Mutating a minibinder against a DUF971 protein

The target was a DUF971 domain-containing protein from Myxococcia.

Target sequence: MRKDEGQLPSKIEQRDARTLSIIWADGIESLIDVRALRLACGCANCVDEWSGDALLAPHSVPSDIAPVGIQSVGRYAIQIDWSDGHSTGIYPFERLRKLADDGLLEAQATKTDGLTNGAS

Starting binder sequence: QNIYDLFDRRFPGASEYVRENGYDFLDFLVDLAGRGFSIREIRHNGRIIIEEFRDEPDVMLAMMEILDMFIEYLRQ

The predicted pose of the binder on its target:
């Protein structure tokens, strides 16, 4: 990996069964829910290259999905091998940082919004 | 002849900034190919990286040409 700017990861660590930690070169830490990350996969099998529409059905991703391998790809990205056998997921670092900063890779708390569709 | 020599011949007048970004992008594409990604997958992922350079049109255009060159190289 070539020497870099502040948006490159300095450390990637699985904190627990659901949480991936990225410490960036600027010292910021992002805590990432691994299921949210799997659902955010931008590969050719998960996103239609023409329309940009999601091809990945959320119900097809197990609740206990986990990364089983993480490797850097050039100086731009990581590749993640997933426990569901999916391995085409390439995650550019700039995209990861933006999604994390925007709160789009967080777990749990957002589930209550859609839970009570018939009960509210 | 390797793909980096081909790049150097194809872009002999590129600025240092464009050239360095071009090598970084070639490293990325070579890495994908070494992992066994298909041509379709390489093109898709290459376009994702290119999109990150939309603010830098000279780099973006060079990367678009590099991607086409790399795809052609793989088909040989």
């Amino acid at each position: 990996m070539r020497k870099d700017e502040g948006q490159l990861p300095s450390k990637i660590e699985q904190r627990d069964a659901r949480t991936l930690s990225i410490i960036w070169a600027d010292g910021i830490e992002s805590l990432i829910d691994v299921r949210a990350l799997r659902l955010a996969c931008g590969c050719a099998n998960c996103v239609d290259e023409w329309s940009g529409d999601a091809l990945l059905a959320p119900h097809s991703v197990p609740s206990d999905i986990a990364p089983v391998g993480i490797q850097s790809v050039g100086r731009y990205a990581i590749q993640i091998d997933w426990s569901d056998g999916h391995s085409t997921g390439i995650y550019p670092f700039e995209r990861l940082r933006k999604l994390a900063d925007d709160g789009l890779l967080e777990a749990q708390a957002t589930k209550t919004d859609g839970l009570t569709n018939g009960a509210s | 002849q390797n793909i980096y020599d081909l790049f150097d011949r194809r872009f002999p007048g590129a600025s240092e900034y464009v050239r360095e970004n071009g090598y970084d992008f070639l490293d990325f594409l070579v890495d994908l190919a070494g992992r066994g990604f298909s041509i379709r997958e390489i093109r898709h992922n290459g376009r994702i990286i290119i999109e990150e350079f939309r603010d830098e049109p000279d780099v973006m255009l060079a990367m678009m040409e590099i991607l086409d060159m790399f795809i052609e190289y793989l088909r040989q």

Nothing was measured at the bench: every structure and every effect on binding was a computed prediction.

The first variant changed binder His44 to Tyr in helix 3. The histidine had hydrogen-bonded to the backbone of target Gly42 and Ala44 and lain against Cys43, Ala44 and Glu49. The variant's predicted engagement with the target faded sharply. No reliable pose emerged, perhaps because the larger ring fitted poorly in this setting, and the starting design remained the baseline.

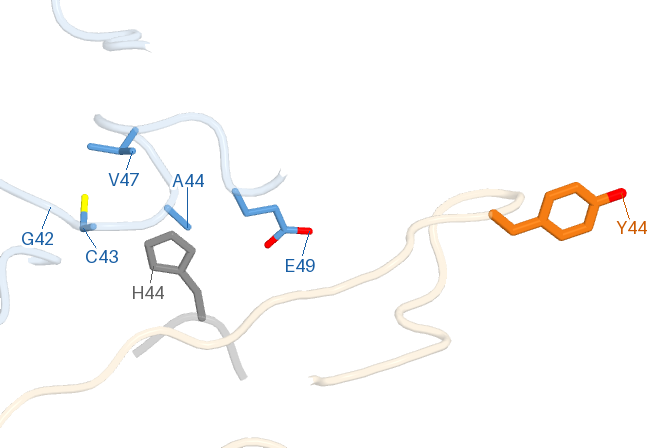
His44 to Tyr overlaid on the earlier pose, with the old side chain gray, the new one orange, and target Gly42, Cys43, Ala44, Val47 and Glu49 blue. Only one of the repeated predictions is pictured each time, with dashes for its possible hydrogen bonds; a bond that most other predictions lack is treated as absent in the text.

Binder Ile49, in helix 3 against target Tyr76 and Pro92, was changed to Gln. I'd call this a predicted loser for binding, and it was dropped. The pose was uncertain, but a polar amide plausibly suited those two rings less well than a hydrocarbon did.

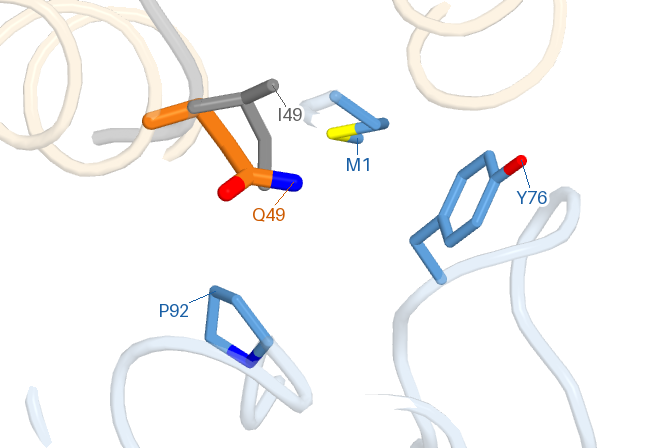
Ile49 to Gln, with target Met1, Tyr76 and Pro92.

Next came Arg35 to Leu in binder helix 2. The arginine had touched target Val73 and hydrogen-bonded to Gln79 and the Ser72 backbone. Predicted affinity came out ahead of the baseline, and Leu35 was carried forward. It rested against target Gln79, while binder Phe25 lost its backbone hydrogen bond to target Tyr76 and binder Ile48 left target Pro92. These contacts did not explain the gain, though leucine may have cost less to immobilize and strip of water.

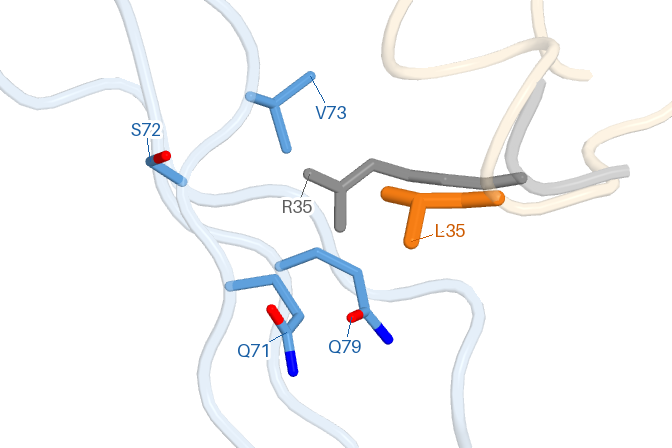
Arg35 to Leu, with target Gln71, Ser72, Val73 and Gln79.

Asn21 to Glu and Phe28 to Thr were paired in binder helix 2. Asn21 had grazed target Arg2 and Tyr76, while Phe28 had pressed against target Val73, Tyr76 and Ile90. The mutant was expected to bind less avidly than the baseline and was discarded. Glu21 gained a hydrogen bond to target Tyr76, but binder positions 28, 32 and 37 all lost touch with target Ile90. Losing the large ring probably outweighed the contacts gained elsewhere, although neither mutation was isolated.

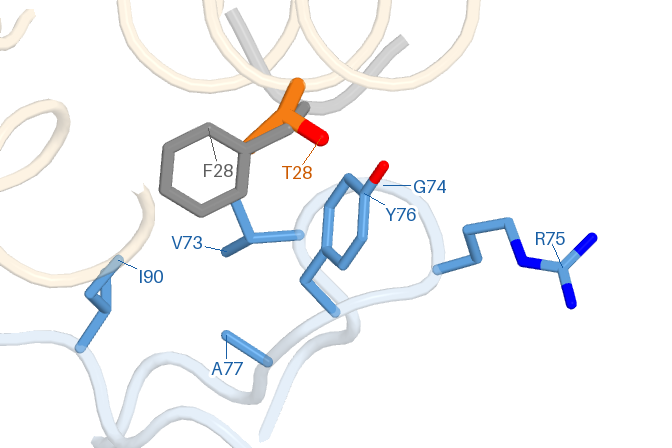
Phe28 to Thr, with target Val73, Gly74, Arg75, Tyr76, Ala77 and Ile90.

Another variant combined binder Phe28 to His, Phe37 to Leu, His44 to Arg and Asn45 to Ile. His44 had met the target loop around Cys43, and the others had all touched target Ile90. Put simply, the modelled binder stuck far less tightly, so the baseline stood. There was no dependable pose; disturbed packing around target Ile90 was one possible cause.

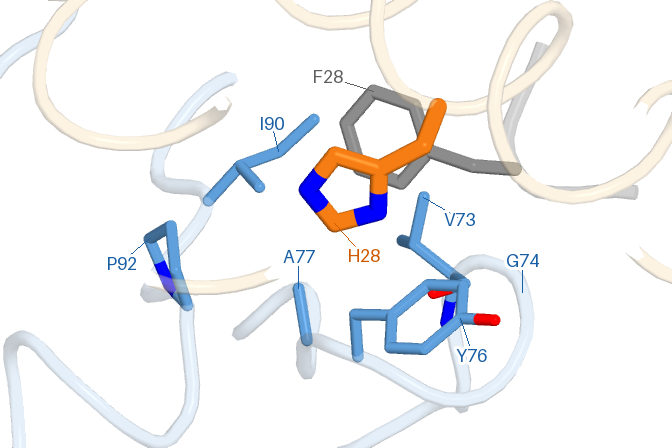
Phe28 to His, with target Val73, Gly74, Tyr76, Ala77, Ile90 and Pro92.

Binder Asp24 to Leu, Leu35 to Ile, Glu52 to Asp and Phe53 to Arg came together. Positions 24 and 53 had touched target Tyr76, position 35 target Gln79, and position 52 target Glu94. Upon these mutations, the complex was predicted to form far less readily, and none was kept. Without a settled pose, the blame could not be apportioned.

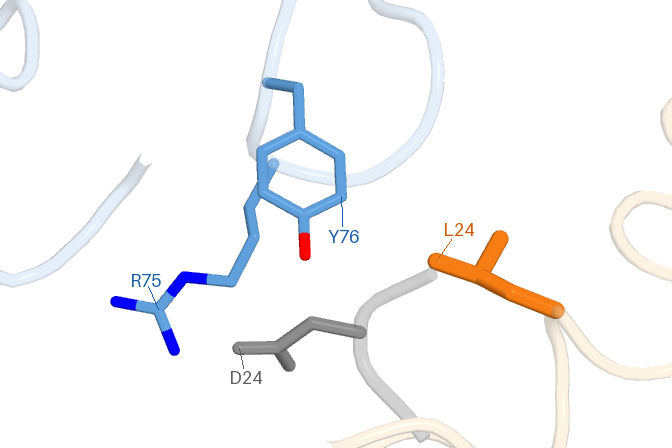
Asp24 to Leu overlaid on the earlier pose, with target Arg75 and Tyr76.

Binder His44 to Tyr was then tried on the Leu35 baseline, where the histidine still bonded to the backbone of target Gly42. Computed engagement fell steeply, with no trustworthy pose, and histidine stayed. Leu35 had apparently done nothing to accommodate the tyrosine.

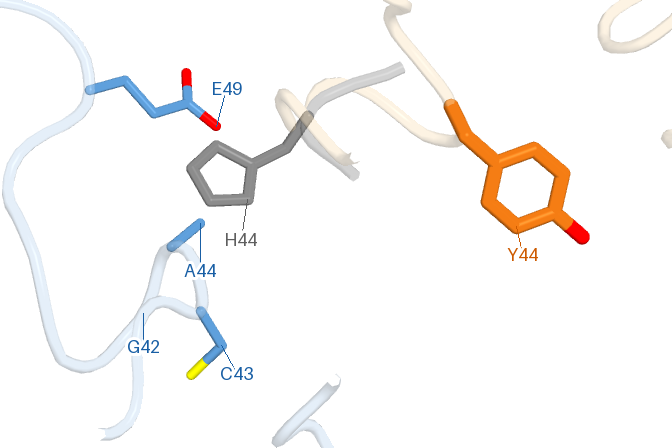
His44 to Tyr overlaid on the earlier pose, with target Gly42, Cys43, Ala44 and Glu49.

Glu52 to Met and Phe53 to Tyr altered neighbors in binder helix 3. Glu52 had sat against the likewise negative target Glu94, and Phe53 against target Tyr76. I'd call the pair a predicted winner, and both joined the baseline. Met52 lay against target Pro92 and Glu94 and made a backbone hydrogen bond to Lys3, while binder Tyr53 touched target Lys3 and Tyr76. Relief of charge repulsion and extra packing were likely reasons, though neither mutation could be credited alone.

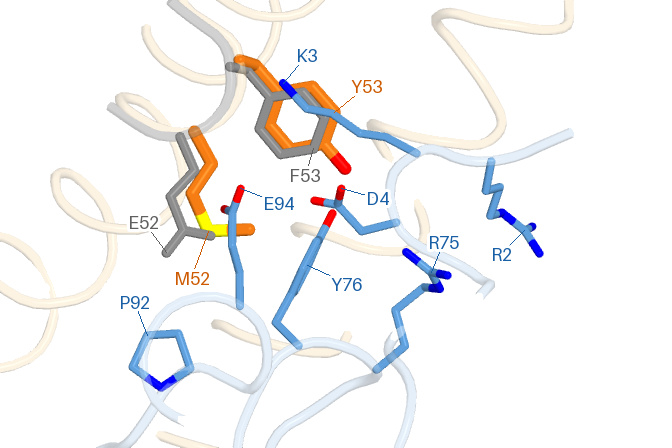
Glu52 to Met and Phe53 to Tyr, with target Arg2, Lys3, Asp4, Arg75, Tyr76, Pro92 and Glu94.

The next variant carried binder Asp24 to Ala, Asp27 to Gly, His44 to Ser and Glu56 to His. Asp24 had formed salt bridges with target Arg2 and Arg75, His44 had held the target's Cys43 loop, and the other two had been marginal. Its predicted affinity came out far behind, and it was set aside. Ala24 still touched target Arg75 and Tyr76 but offered no charge, and Ser44 made no lasting contact. Either loss could have mattered.

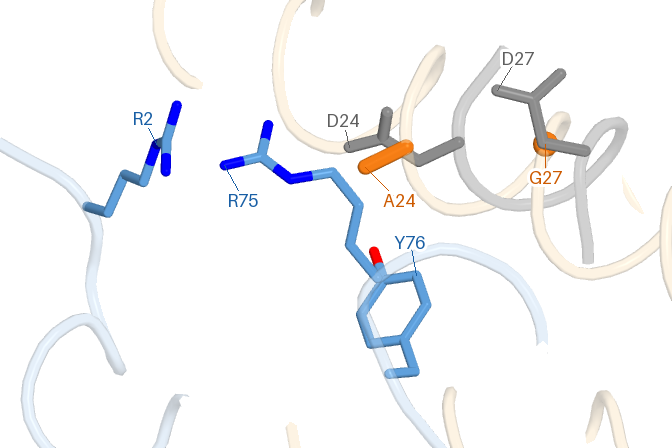
Asp24 to Ala and Asp27 to Gly, with target Arg2, Arg75 and Tyr76.

Glu41 to Tyr changed a residue in binder helix 3 that had only brushed target Asn45 and Thr88. The mutant was expected to bind far less avidly, so glutamate stayed. No clear pose was found, and such slight contacts did not explain the loss.

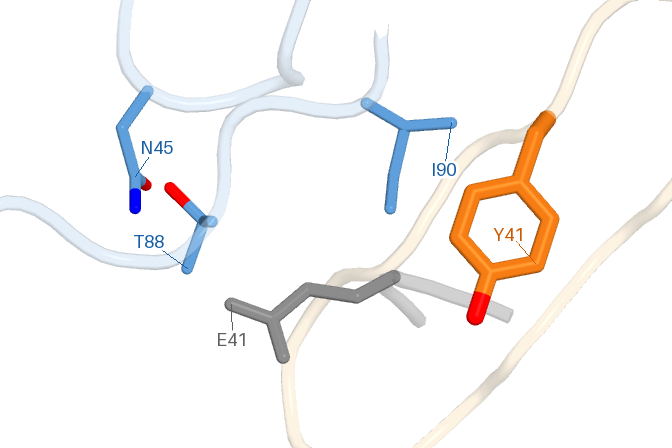
Glu41 to Tyr overlaid on the earlier pose, with target Asn45, Thr88 and Ile90.

Binder Asn21 to His, Phe25 to His, Phe28 to Val and Arg40 to Trp followed. Both phenylalanines had leaned on target Tyr76, whereas the other two had scarcely reached the target. Put simply, the binder stuck much less tightly in the prediction and was not kept. It could not be placed reliably, but thinner hydrophobic packing from helix 2 may have contributed.

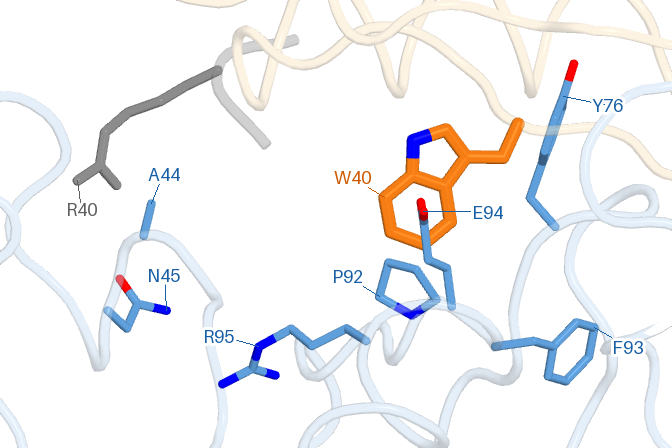
Arg40 to Trp overlaid on the earlier pose, with target Ala44, Asn45, Tyr76, Pro92, Phe93, Glu94 and Arg95.

Binder His44 to Tyr returned with Met52 and Tyr53 present, the histidine still lying against the target's Cys43 loop. Upon this mutation, the modelled complex formed far less readily and had no definite pose. The changes farther along helix 3 seemingly had not helped the tyrosine, and the baseline held.

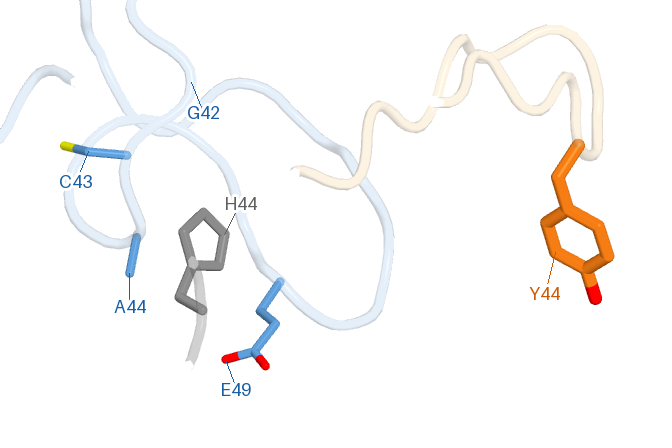
His44 to Tyr overlaid on the earlier pose, beside target Gly42, Cys43, Ala44 and Glu49.

Binder Glu20 to Pro, Phe25 to Met, Asp31 to Gly and Arg40 to Lys were combined. Phe25 had touched target Tyr76, and Asp31 had touched target Val73 and bonded to the Gly74 backbone; the others were peripheral. Predicted engagement weakened greatly, leaving no credible pose, and the variant was dropped. Proline and glycine both tend to destabilize helices, so helix 2 may have suffered.

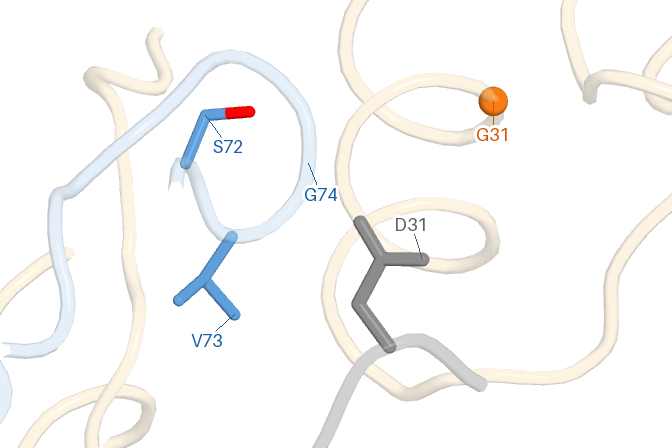
Asp31 to Gly overlaid on the earlier pose, with target Ser72, Val73 and Gly74.

Binder Asn45, in helix 3 against target Ile90, was changed to Tyr. I'd call this a loser for predicted binding, and the baseline was unchanged. Yet the tyrosine hydrogen-bonded to the backbone of target Cys43, Thr88 and Ile90, and binder His44 gained a bond to target Glu49. The added contacts left the decline unexplained.

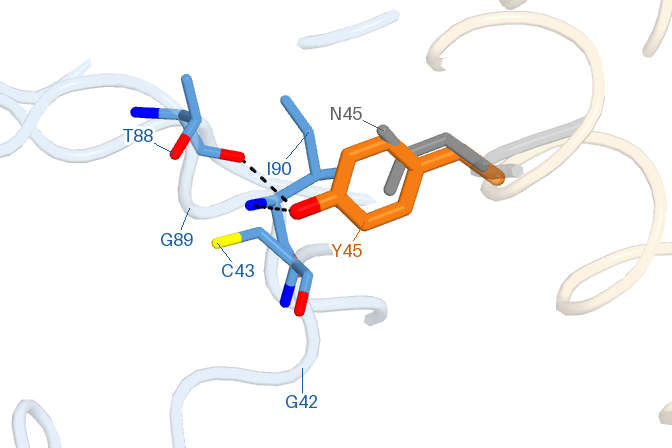
Binder Asn45 to Tyr, with target Gly42, Cys43, Thr88, Gly89 and Ile90.

Binder His44 to Tyr and Asn45 to Tyr were then joined with Asp58 to Glu and Leu61 to Arg. The first two positions had touched the target's Cys43 loop and Ile90, respectively; the others, in helix 4, had made no stable contact. Computed affinity came out ahead, and all four entered the baseline. Tyr44 kept the histidine's contacts, Tyr45 bonded to the backbone of target Cys43, Thr88 and Ile90, and binder Tyr53 gained a hydrogen bond to target Tyr76. Each tyrosine had lost on its own, so they may have fitted only as a pair. Glu58 and Arg61 stayed off the interface, but an indirect contribution could not be excluded.

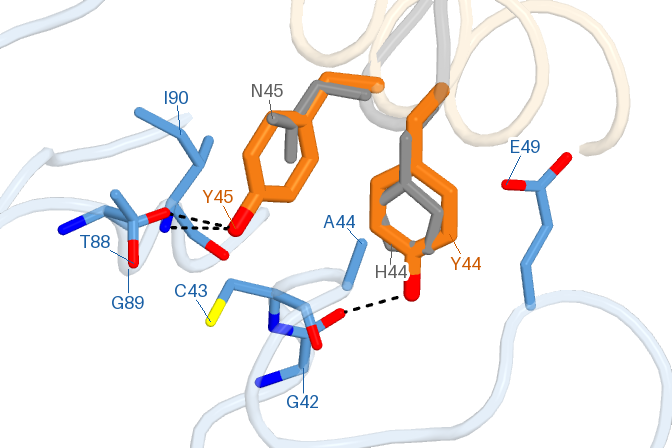
Binder His44 to Tyr and Asn45 to Tyr, with target Gly42, Cys43, Ala44, Glu49, Thr88, Gly89 and Ile90.

Binder Phe37 to Leu was paired with Tyr44 to His. Phe37, in a loop, had covered target Gln79, Thr88 and Ile90, and Tyr44 had held the target's Cys43 loop. The mutant was expected to bind far less avidly and was discarded. Leu37 reached only target Ile90, His44 made no lasting contact, and binder Tyr45 lost its bond to target Thr88. The two smaller side chains probably loosened the whole patch.

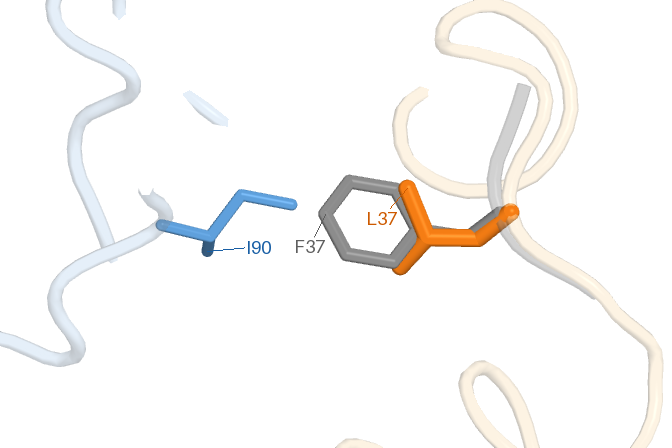
Phe37 to Leu, with the old binder overlaid on the new pose beside target Ile90.

Binder Tyr44 to Arg replaced a residue that had bonded to the backbone of target Gly42 and lain against Cys43, Ala44 and Glu49. Put simply, the binder was predicted to stick less tightly, so tyrosine stayed. Arg44 engaged only target Glu49, and its salt bridge apparently did not repay the lost packing and hydrogen bond.

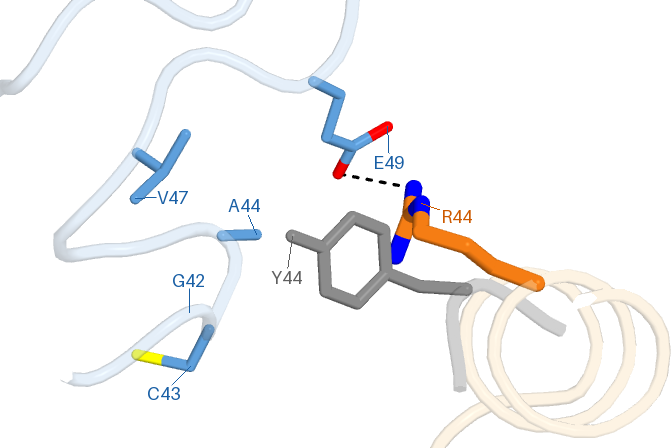
Tyr44 to Arg, with target Gly42, Cys43, Ala44, Val47 and Glu49.

The best design therefore carried Arg35 to Leu, His44 to Tyr, Asn45 to Tyr, Glu52 to Met, Phe53 to Tyr, Asp58 to Glu and Leu61 to Arg. Its predicted binding was far better than the start's, with a confidently modelled interface.

Final binder sequence: QNIYDLFDRRFPGASEYVRENGYDFLDFLVDLAGLGFSIREIRYYGRIIIEMYRDEPEVMRAMMEILDMFIEYLRQ

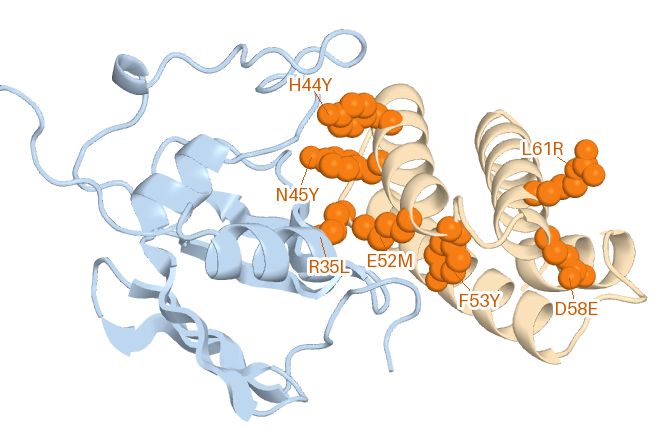
The final complex, with the target pale blue, the binder pale orange and the mutated side chains as orange spheres.

Overall, the predictions favored hydrophobic cover for target Val73, Tyr76, Ile90 and Pro92, supplied by binder Phe28, Leu32, Phe37, Ile49 and Tyr53. They preferred binder Leu35 beside target Gln79 and, together with Tyr53, uncharged Met52 beside target Glu94. Binder Asp24 provided a negative partner for target Arg75, and binder Asp31 a hydrogen bond to the backbone of target Gly74. Tyrosines at binder positions 44 and 45 bonded to the target's loop backbones, but were favored only together and alongside the helix 4 mutations. The predictions argued against adding either tyrosine alone, Gln at 49, Tyr at 41 and Arg at 44, and against combinations that shrank the rings at 28 or 37 or put proline or glycine into helix 2.